# Nanobody mutations against a carrier domain-containing protein

Target, a carrier domain-containing protein or one domain of it: MSLSKDKMRADIAEALEIAPEEITDEANLFDLGLDSMRLMSLVMTWQDEGEEGDLSEIWEHQTFGAWWGVVAAQRAGA

Starting nanobody (VHH): QVQLVESGGGLVQAGGSLRLSCAASGFTENIEVMAWFRRAPGKEREFVAAINTADGSTFYTDSVKGRFTISRDHAKNTVSLQMNSLRPEDTAVYYCAALVPLGTRGRGPMHLYWGQGTRVTVSA

In silico complex, binder last:
């Protein structure tokens, strides 16, 4: 199943144990407490749930909007 | 200059085993995660396995759990992927990757360095 922006926000919020409303497009996910282990676990989960895009670039971005931008750009450029 | 060099790829029959190795050199910052990705023909690159260098915890995609084992030699910045019970579906170019923090420890963007890849072919 394809990853949606709302699902991405919800999954990150769950991993960080915060409300999804705290994750705005401008929110810096690492400032909110995301670390490399949780990041890897999220990417693994999305890949295992069927996201076909290459998520390897996501690590180089800091904000939620940029993370979604990686996913959205791959679908738009297909 | 930073470098990741993979080795151990080759041709193997289904049910067989291979051990991939990746040697990291030239890094001035601590590598936080070492990982293996793969790109199968006609597919995008996908995550395979990773190891956290601080606590040694490991992560595997579902399709390889129980068959692949990632391990690390702390003294040499070398990571290995032991691949057992290989299937034709495991055929891919396997890439070593090193995740290096650019900001505050665990609280900033990561930079992902890539090796050139090593080919694994699993024949039926």
């Amino acid at each position: 199943m394809s990853l949606s922006k709302d699902k991405m926000r919800a999954d990150i919020a769950e991993a960080l144990e915060i409300a999804p409303e705290e994750i705005t497009d401008e929110a810096n996910l690492f400032d909110l407490g995301l670390d490399s282990m949780r990041l890897m676990s999220l990417v693994m989960t999305w890949q295992d749930e069927g996201e076909e895009g290459d998520l390897s670039e996501i690590w180089e971005h800091q904000t939620f909007g940029a993370w979604w931008g990686v996913v959205a750009a791959q679908r738009a450029g297909a | 200059q930073v470098q990741l060099v993979e080795s151990g790829g080759g041709l193997v029959q289904a049910g067989g085993s291979l051990r991939l190795s990746c040697a990291a050199s030239g890094f001035t910052e601590n590598i936080e995660v070492m990982a293996w990705f793969r790109r199968a023909p006609g597919k995008e690159r996908e995550f395979v396995a990773a190891i956290n260098t601080a606590d040694g915890s490991t992560f595997y995609t579902d399709s390889v759990k129980g068959r692949f084992t990632i391990s690390r030699d702390h003294a040499k910045n070398t990571v290995s992927l032991q691949m057992n019970s290989l299937r034709p579906e495991d055929t891919a170019v396997y890439y070593c990757a090193a995740l290096v923090p650019l900001g505050t420890r665990g609280r900033g963007p990561m930079h992902l360095y890539w090796g050139q890849g090593t080919r694994v072919t699993v024949s039926a």

Residues are numbered sequentially along each chain, not by an antibody scheme. All structures and effects on binding are a model's predictions, presumably sensible but not measured.

## The site

The site is largely helical. The target's Met37, Met40 and Met44 form a hydrophobic patch, covered by the nanobody's framework Phe47 and its CDR2 residues Ala50, Asn52 and Phe59. Target Trp59 is surrounded by binder Phe37 and the CDR3 residues Leu99, Met110 and Leu112, while target Ser36 hydrogen-bonds with Glu32 in CDR1. The framework adds polar contacts: its Arg45 forms a salt bridge with target Asp54, and its Thr61 hydrogen-bonds with target Gln47 and Asp48.

Each trial mutates the incumbent, the best nanobody so far, and is compared with it.

## Trial 1: L99M and M110E

L99M and M110E, both in CDR3, are predicted to be tolerated, and the starting design remains the incumbent. Met99 still lies against target Trp59 and also reaches Ser36. Glu110 loses the methionine's packing and backbone hydrogen bond with target Trp59, but touches Phe30 and hydrogen-bonds to Ser36. These gains and losses may cancel.

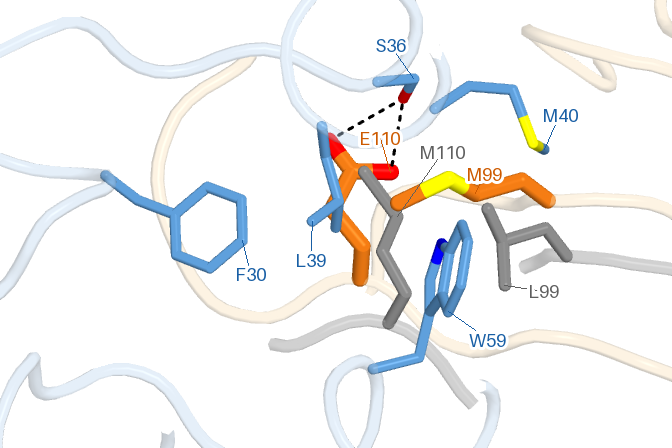
M110E and L99M near target Phe30, Ser36 and Trp59, with old side chains in gray, new ones in orange and target residues in blue. Dashes in these pictures mark polar contacts in a single prediction; the text goes by what most predictions agree on, which may be fewer bonds.

## Trial 2: P109A and H111K

With P109A and H111K in CDR3, predicted affinity holds level, and neither is kept. Ala109 only grazes target Gln62, against which the proline packs, and Lys111 has as little contact with target Glu60 as the histidine does. Binder Met110 loses its hold on target Ser36 and Trp59, perhaps offset by binder Arg107 meeting target Asp31.

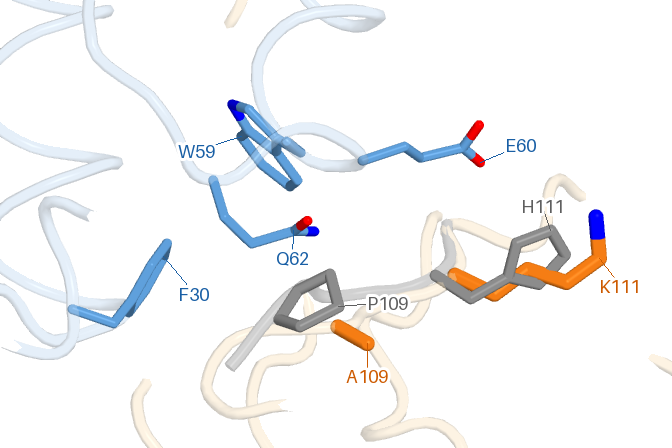
P109A and H111K with target Phe30, Trp59, Glu60 and Gln62.

## Trial 3: E32Y and M110V

E32Y in CDR1 with M110V in CDR3 is predicted to be damaging, and the pair is dropped. Both original residues contact target Ser36, Glu32 through a hydrogen bond, and Met110 also engages target Trp59. The mutant cannot be placed reliably on the target, so there are no new contacts to explain the result.

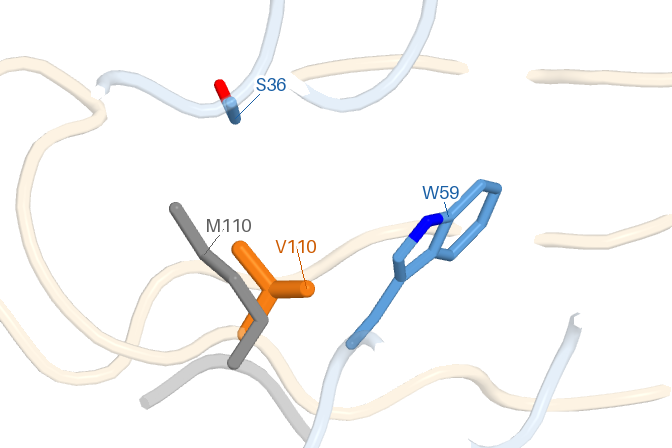
M110V beside target Ser36 and Trp59.

## Trial 4: F59N and G108M

F59N in CDR2 and G108M in CDR3 leave predicted affinity about the same, so the incumbent stands. Asn59 keeps the phenylalanine's contacts with target Met37 and Met44 and adds a hydrogen bond to Ser41, which may compensate for the missing ring. Met108 merely brushes target Phe30 and Gln62, and binder Met110 stops packing against target Ser36 and Trp59.

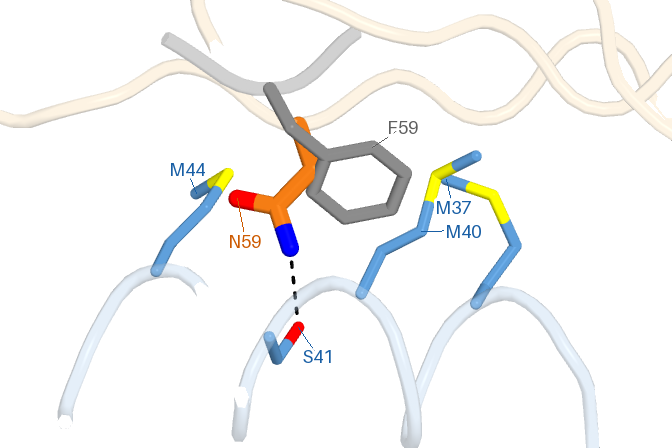
F59N among target Met37, Met40, Ser41 and Met44.

## Trial 5: L99I and M110Y

When L99I and M110Y enter CDR3, predicted affinity rises sharply, and this design becomes the incumbent. Ile99 rests on target Trp59, as leucine does. Tyr110 preserves the methionine's contacts with target Ser36 and Trp59, including the backbone hydrogen bond, while reaching Phe30 and Leu39 and hydrogen-bonding to the Ser36 backbone. Nearby, binder Pro109 gains target Phe30 and Glu60, and binder Leu112 forms a backbone hydrogen bond to Glu60, although framework Phe37 leaves target Trp59.

A ring tipped with a hydroxyl plausibly suits this hydrophobic spot with its polar edge. The mutations arrive together, however, so neither can take sole credit.

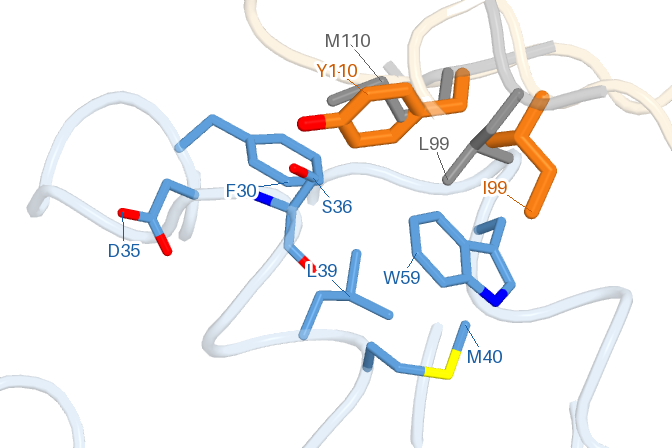
M110Y and L99I with target Phe30, Ser36, Leu39 and Trp59.

## Trial 6: N52H and T104P

N52H in CDR2 and T104P in CDR3 are predicted to be advantageous, and both are carried forward. In the incumbent, Asn52 only skims target Ser36 and Met37, whereas the larger His52 hydrogen-bonds to the first and packs against the second. Binder Leu112 also settles against target Glu60. Position 104 has no lasting target contact before or after, though proline could help by stiffening the loop.

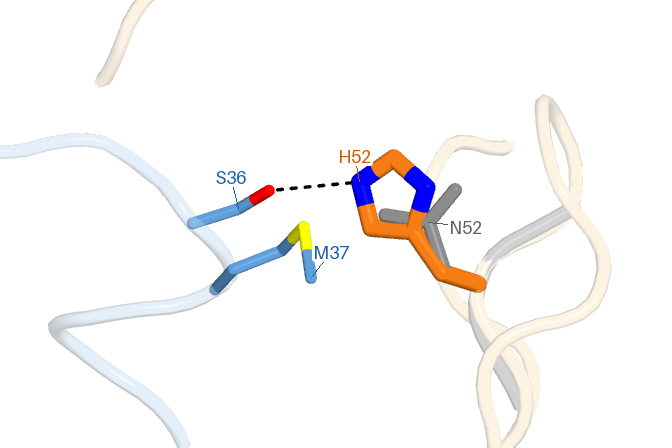
N52H next to target Ser36 and Met37.

## Trial 7: V33G and L112V

V33G in CDR1 and L112V in CDR3 make predicted affinity fall steeply, and they are discarded. Val112 still touches target Trp59 but lacks the leucine's packing and backbone hydrogen bond with Glu60. Gly33 removes a side chain that lies at the fringe of target Met40 and Trp59, and binder Phe47 and Ala50 both lose Met40. Shrinking two hydrophobic residues probably loosens the interface.

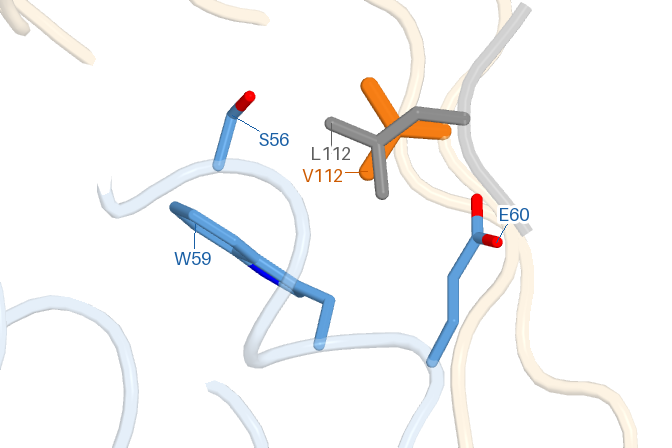
L112V with target Ser56, Trp59 and Glu60.

## Trial 8: Y110M and L112P

The CDR3 pair Y110M and L112P is predicted to be very damaging and is not kept. Met110 retains target Ser36 and the backbone bond with Trp59, but loses the tyrosine's packing against Phe30, Leu39 and Trp59. Pro112 still lies against target Trp59 and Glu60, yet the backbone hydrogen bond to Glu60 disappears, consistent with proline having no amide hydrogen. Either loss could matter.

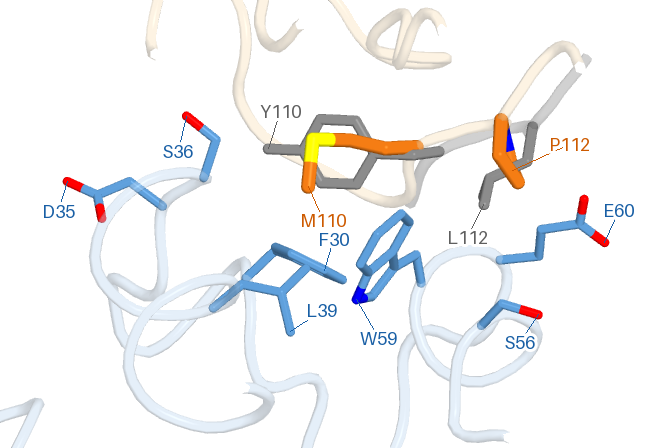
Y110M and L112P near target Phe30, Ser36, Leu39, Trp59 and Glu60.

## Trial 9: D55G and I99L

With D55G in CDR2 and I99L in CDR3, predicted affinity falls far below that of the incumbent, which stays. The local contacts explain little: Gly55 gives up only a faint touch on target Met37, and Leu99 meets target Trp59 as isoleucine does. Binder Leu112, however, loses its contacts with target Glu60. Beta-branched isoleucine may help position CDR3, or glycine may make CDR2 too flexible.

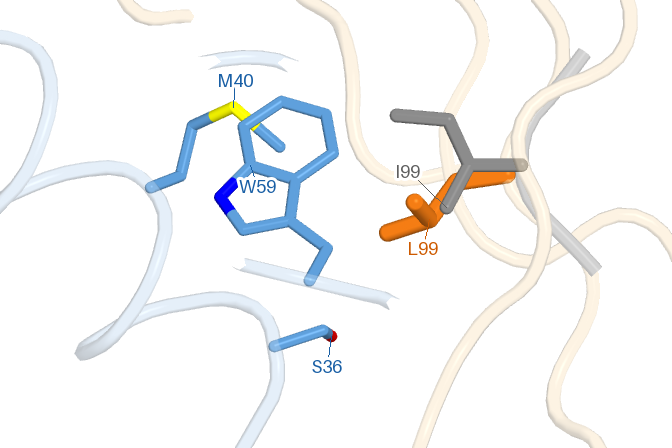
I99L beside target Ser36, Met40 and Trp59.

## Trial 10: Y110F and H111P

Y110F and H111P, neighbours in CDR3, are predicted to be strongly damaging and are set aside. Phe110 contacts target Phe30, Asp35 and Ser36, but loses Leu39, Trp59 and the tyrosine's hydrogen bonds. Pro111 lacks the hydrogen bond that the incumbent's His111 makes to target Glu60, and binder His52 loses its bond to target Ser36. The missing hydroxyl and a backbone constrained by proline are both plausible causes.

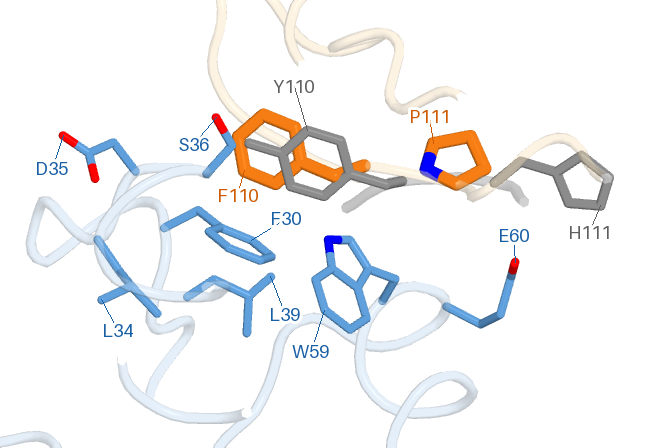
Y110F and H111P with target Phe30, Asp35, Ser36, Leu39, Trp59 and Glu60.

## Trial 11: A50K and G108Q

A50K in CDR2 and G108Q in CDR3 bring a large fall in predicted affinity, leaving the incumbent in place. Ala50 sits against target Met40, while Gly108 hardly reaches target Phe30. The mutant has no dependable modelled position, so it is only a guess that a long, charged lysine fits poorly against the methionine patch.

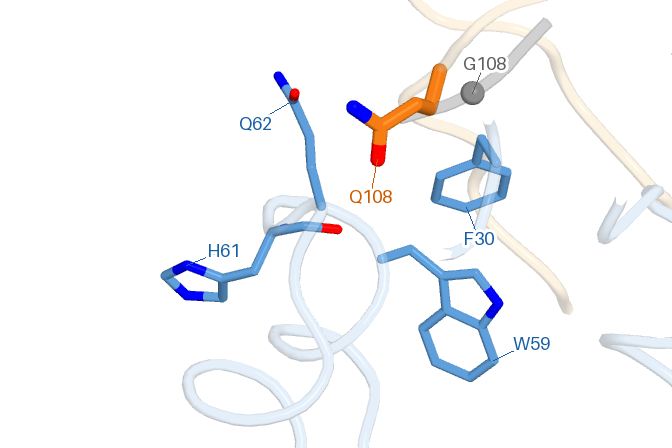
G108Q near target Phe30, Trp59, His61 and Gln62.

## Trial 12: G108M and Y110W

Combining G108M and Y110W in CDR3 is predicted to be highly damaging, and the incumbent is retained. Met108, like glycine, scarcely meets target Phe30. Trp110 keeps target Ser36, Leu39 and Trp59 and adds Asp35, but loses Phe30 and the hydrogen bond to the Ser36 backbone. Binder Pro109 also leaves Phe30. Since G108M is tolerated in trial 4, albeit in another background, the bulkier ring is the likelier cause.

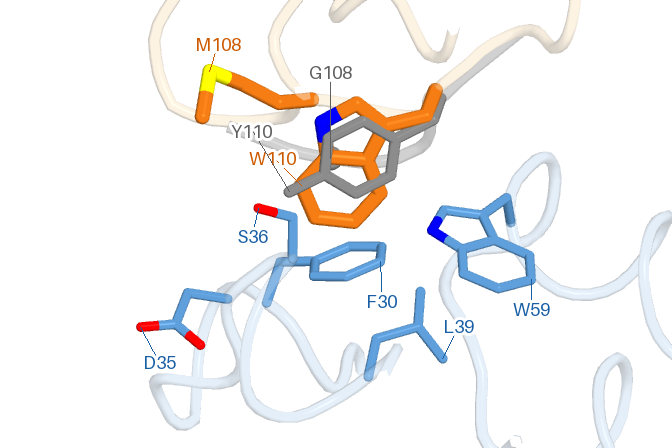
Y110W and G108M among target Phe30, Asp35, Ser36, Leu39 and Trp59.

## Trial 13: D55S and H111R

D55S in CDR2 and H111R in CDR3 are predicted to be tolerated, without displacing the incumbent. Ser55 stays at the margin of target Met37. Arg111 loses the histidine's hydrogen bond to target Glu60 and forms no salt bridge despite its opposite charge. That bond and the aspartate at binder position 55 both appear dispensable.

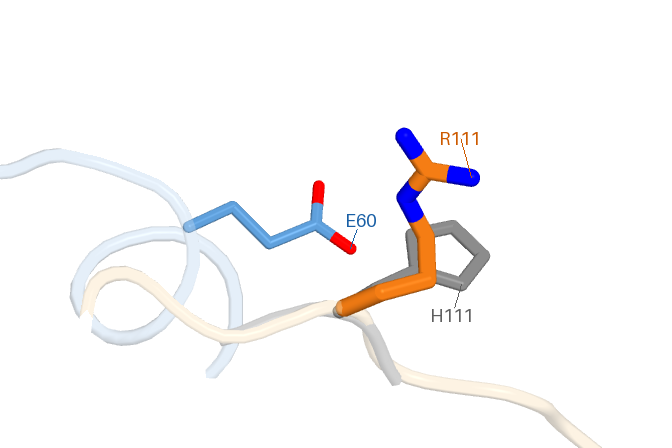
H111R beside target Glu60.

## Trial 14: G108S and Y110N

After G108S and Y110N in CDR3, predicted affinity falls sharply, and neither is adopted. Ser108 gains a backbone hydrogen bond to target Gln62, but Asn110 makes only glancing contacts in place of the tyrosine's packing and hydrogen bonds. Binder Pro109 loses target Phe30, and binder His52 and His111 lose their hydrogen bonds to the target. A small polar side chain seems unable to replace the ring.

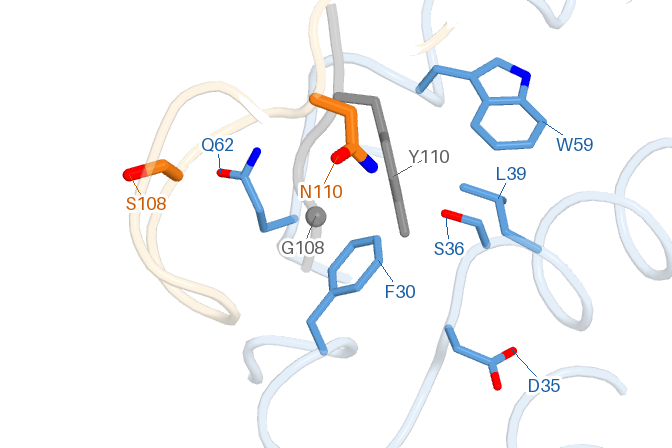
Y110N and G108S with target Phe30, Ser36, Leu39, Trp59 and Gln62.

## Trial 15: D55V and L112T

D55V in CDR2 with L112T in CDR3 is predicted to be damaging, so the incumbent stays. Val55 makes firmer contact with target Met37. Thr112 keeps the backbone bond to target Glu60, but trades the leucine's packing against Trp59 and Glu60 for a hydrogen bond to Trp59. Binder Ala50 also loses target Met40. The lost packing may outweigh the gains, which include a salt bridge from binder Arg107 to target Asp31.

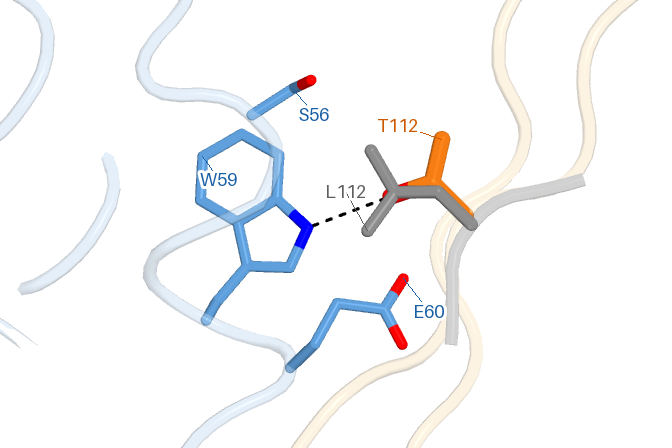
L112T near target Ser56, Trp59 and Glu60.

## Trial 16: V33F and L102T

With V33F in CDR1 and L102T in CDR3, predicted affinity rises, giving a new incumbent. Where valine barely reaches target Met40 and Trp59, Phe33 packs against both, along with Ser36 and Met37. Position 102 has no stable target contact either way, so the ring filling space is the more visible explanation, though it is not tested alone. The gain comes even though binder His52 and Tyr110 lose their hydrogen bonds to target Ser36.

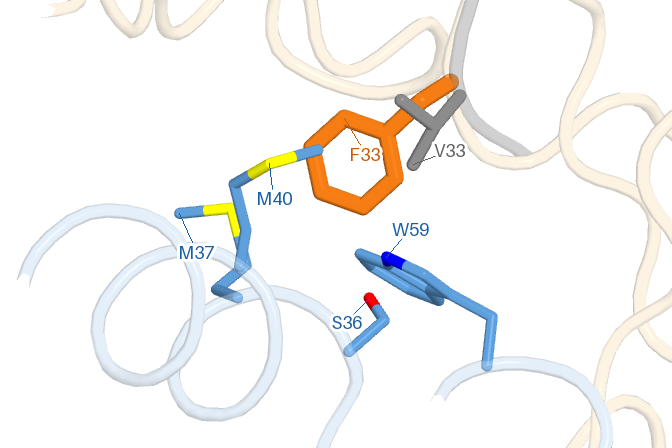
V33F among target Ser36, Met37, Met40 and Trp59.

## The resulting design

The best design overall carries V33F, N52H, L99I, L102T, T104P and M110Y. Its predicted affinity is far above that of the start, and its interface is modelled with confidence.

Final nanobody: QVQLVESGGGLVQAGGSLRLSCAASGFTENIEFMAWFRRAPGKEREFVAAIHTADGSTFYTDSVKGRFTISRDHAKNTVSLQMNSLRPEDTAVYYCAAIVPTGPRGRGPYHLYWGQGTRVTVSA

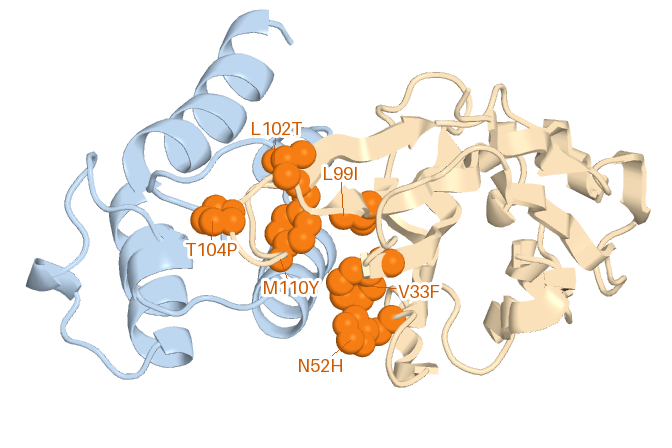
The whole final complex, with the target in pale blue, the binder in pale orange and side chains that differ from the start as orange spheres.

## What this target wants from a binder

The predictions favor close hydrophobic packing around target Trp59 and across Met37, Met40 and Met44. Because the mutations come in pairs, preferences at single positions are inferences.

The most consistent preference is for tyrosine at binder position 110, spanning target Phe30, Ser36, Leu39 and Trp59. Its overall fit may matter more than its hydrogen bond to Ser36, which the final design lacks. Beside target Trp59, the predictions favor the binder's aliphatic Ile99 and Leu112, the latter with a backbone bond to target Glu60. They also favor an aromatic Phe33 linking Trp59 to the methionine patch, and His52 against target Met37. Binder Phe47, a small Ala50 and Phe59 cover the rest of that patch, while framework Arg45 and Thr61, never varied, supply polar contacts.

Binder positions 55, 59, 108, 109 and 111 each accept some change. The predictions argue against replacing Tyr110, even with another aromatic residue, and against shorter or polar side chains at 112. Glycine at 33 or 55, leucine at 99 alongside Tyr110, proline at 111 or 112, lysine at 50 and tyrosine at 32 all occur in designs predicted to bind less well.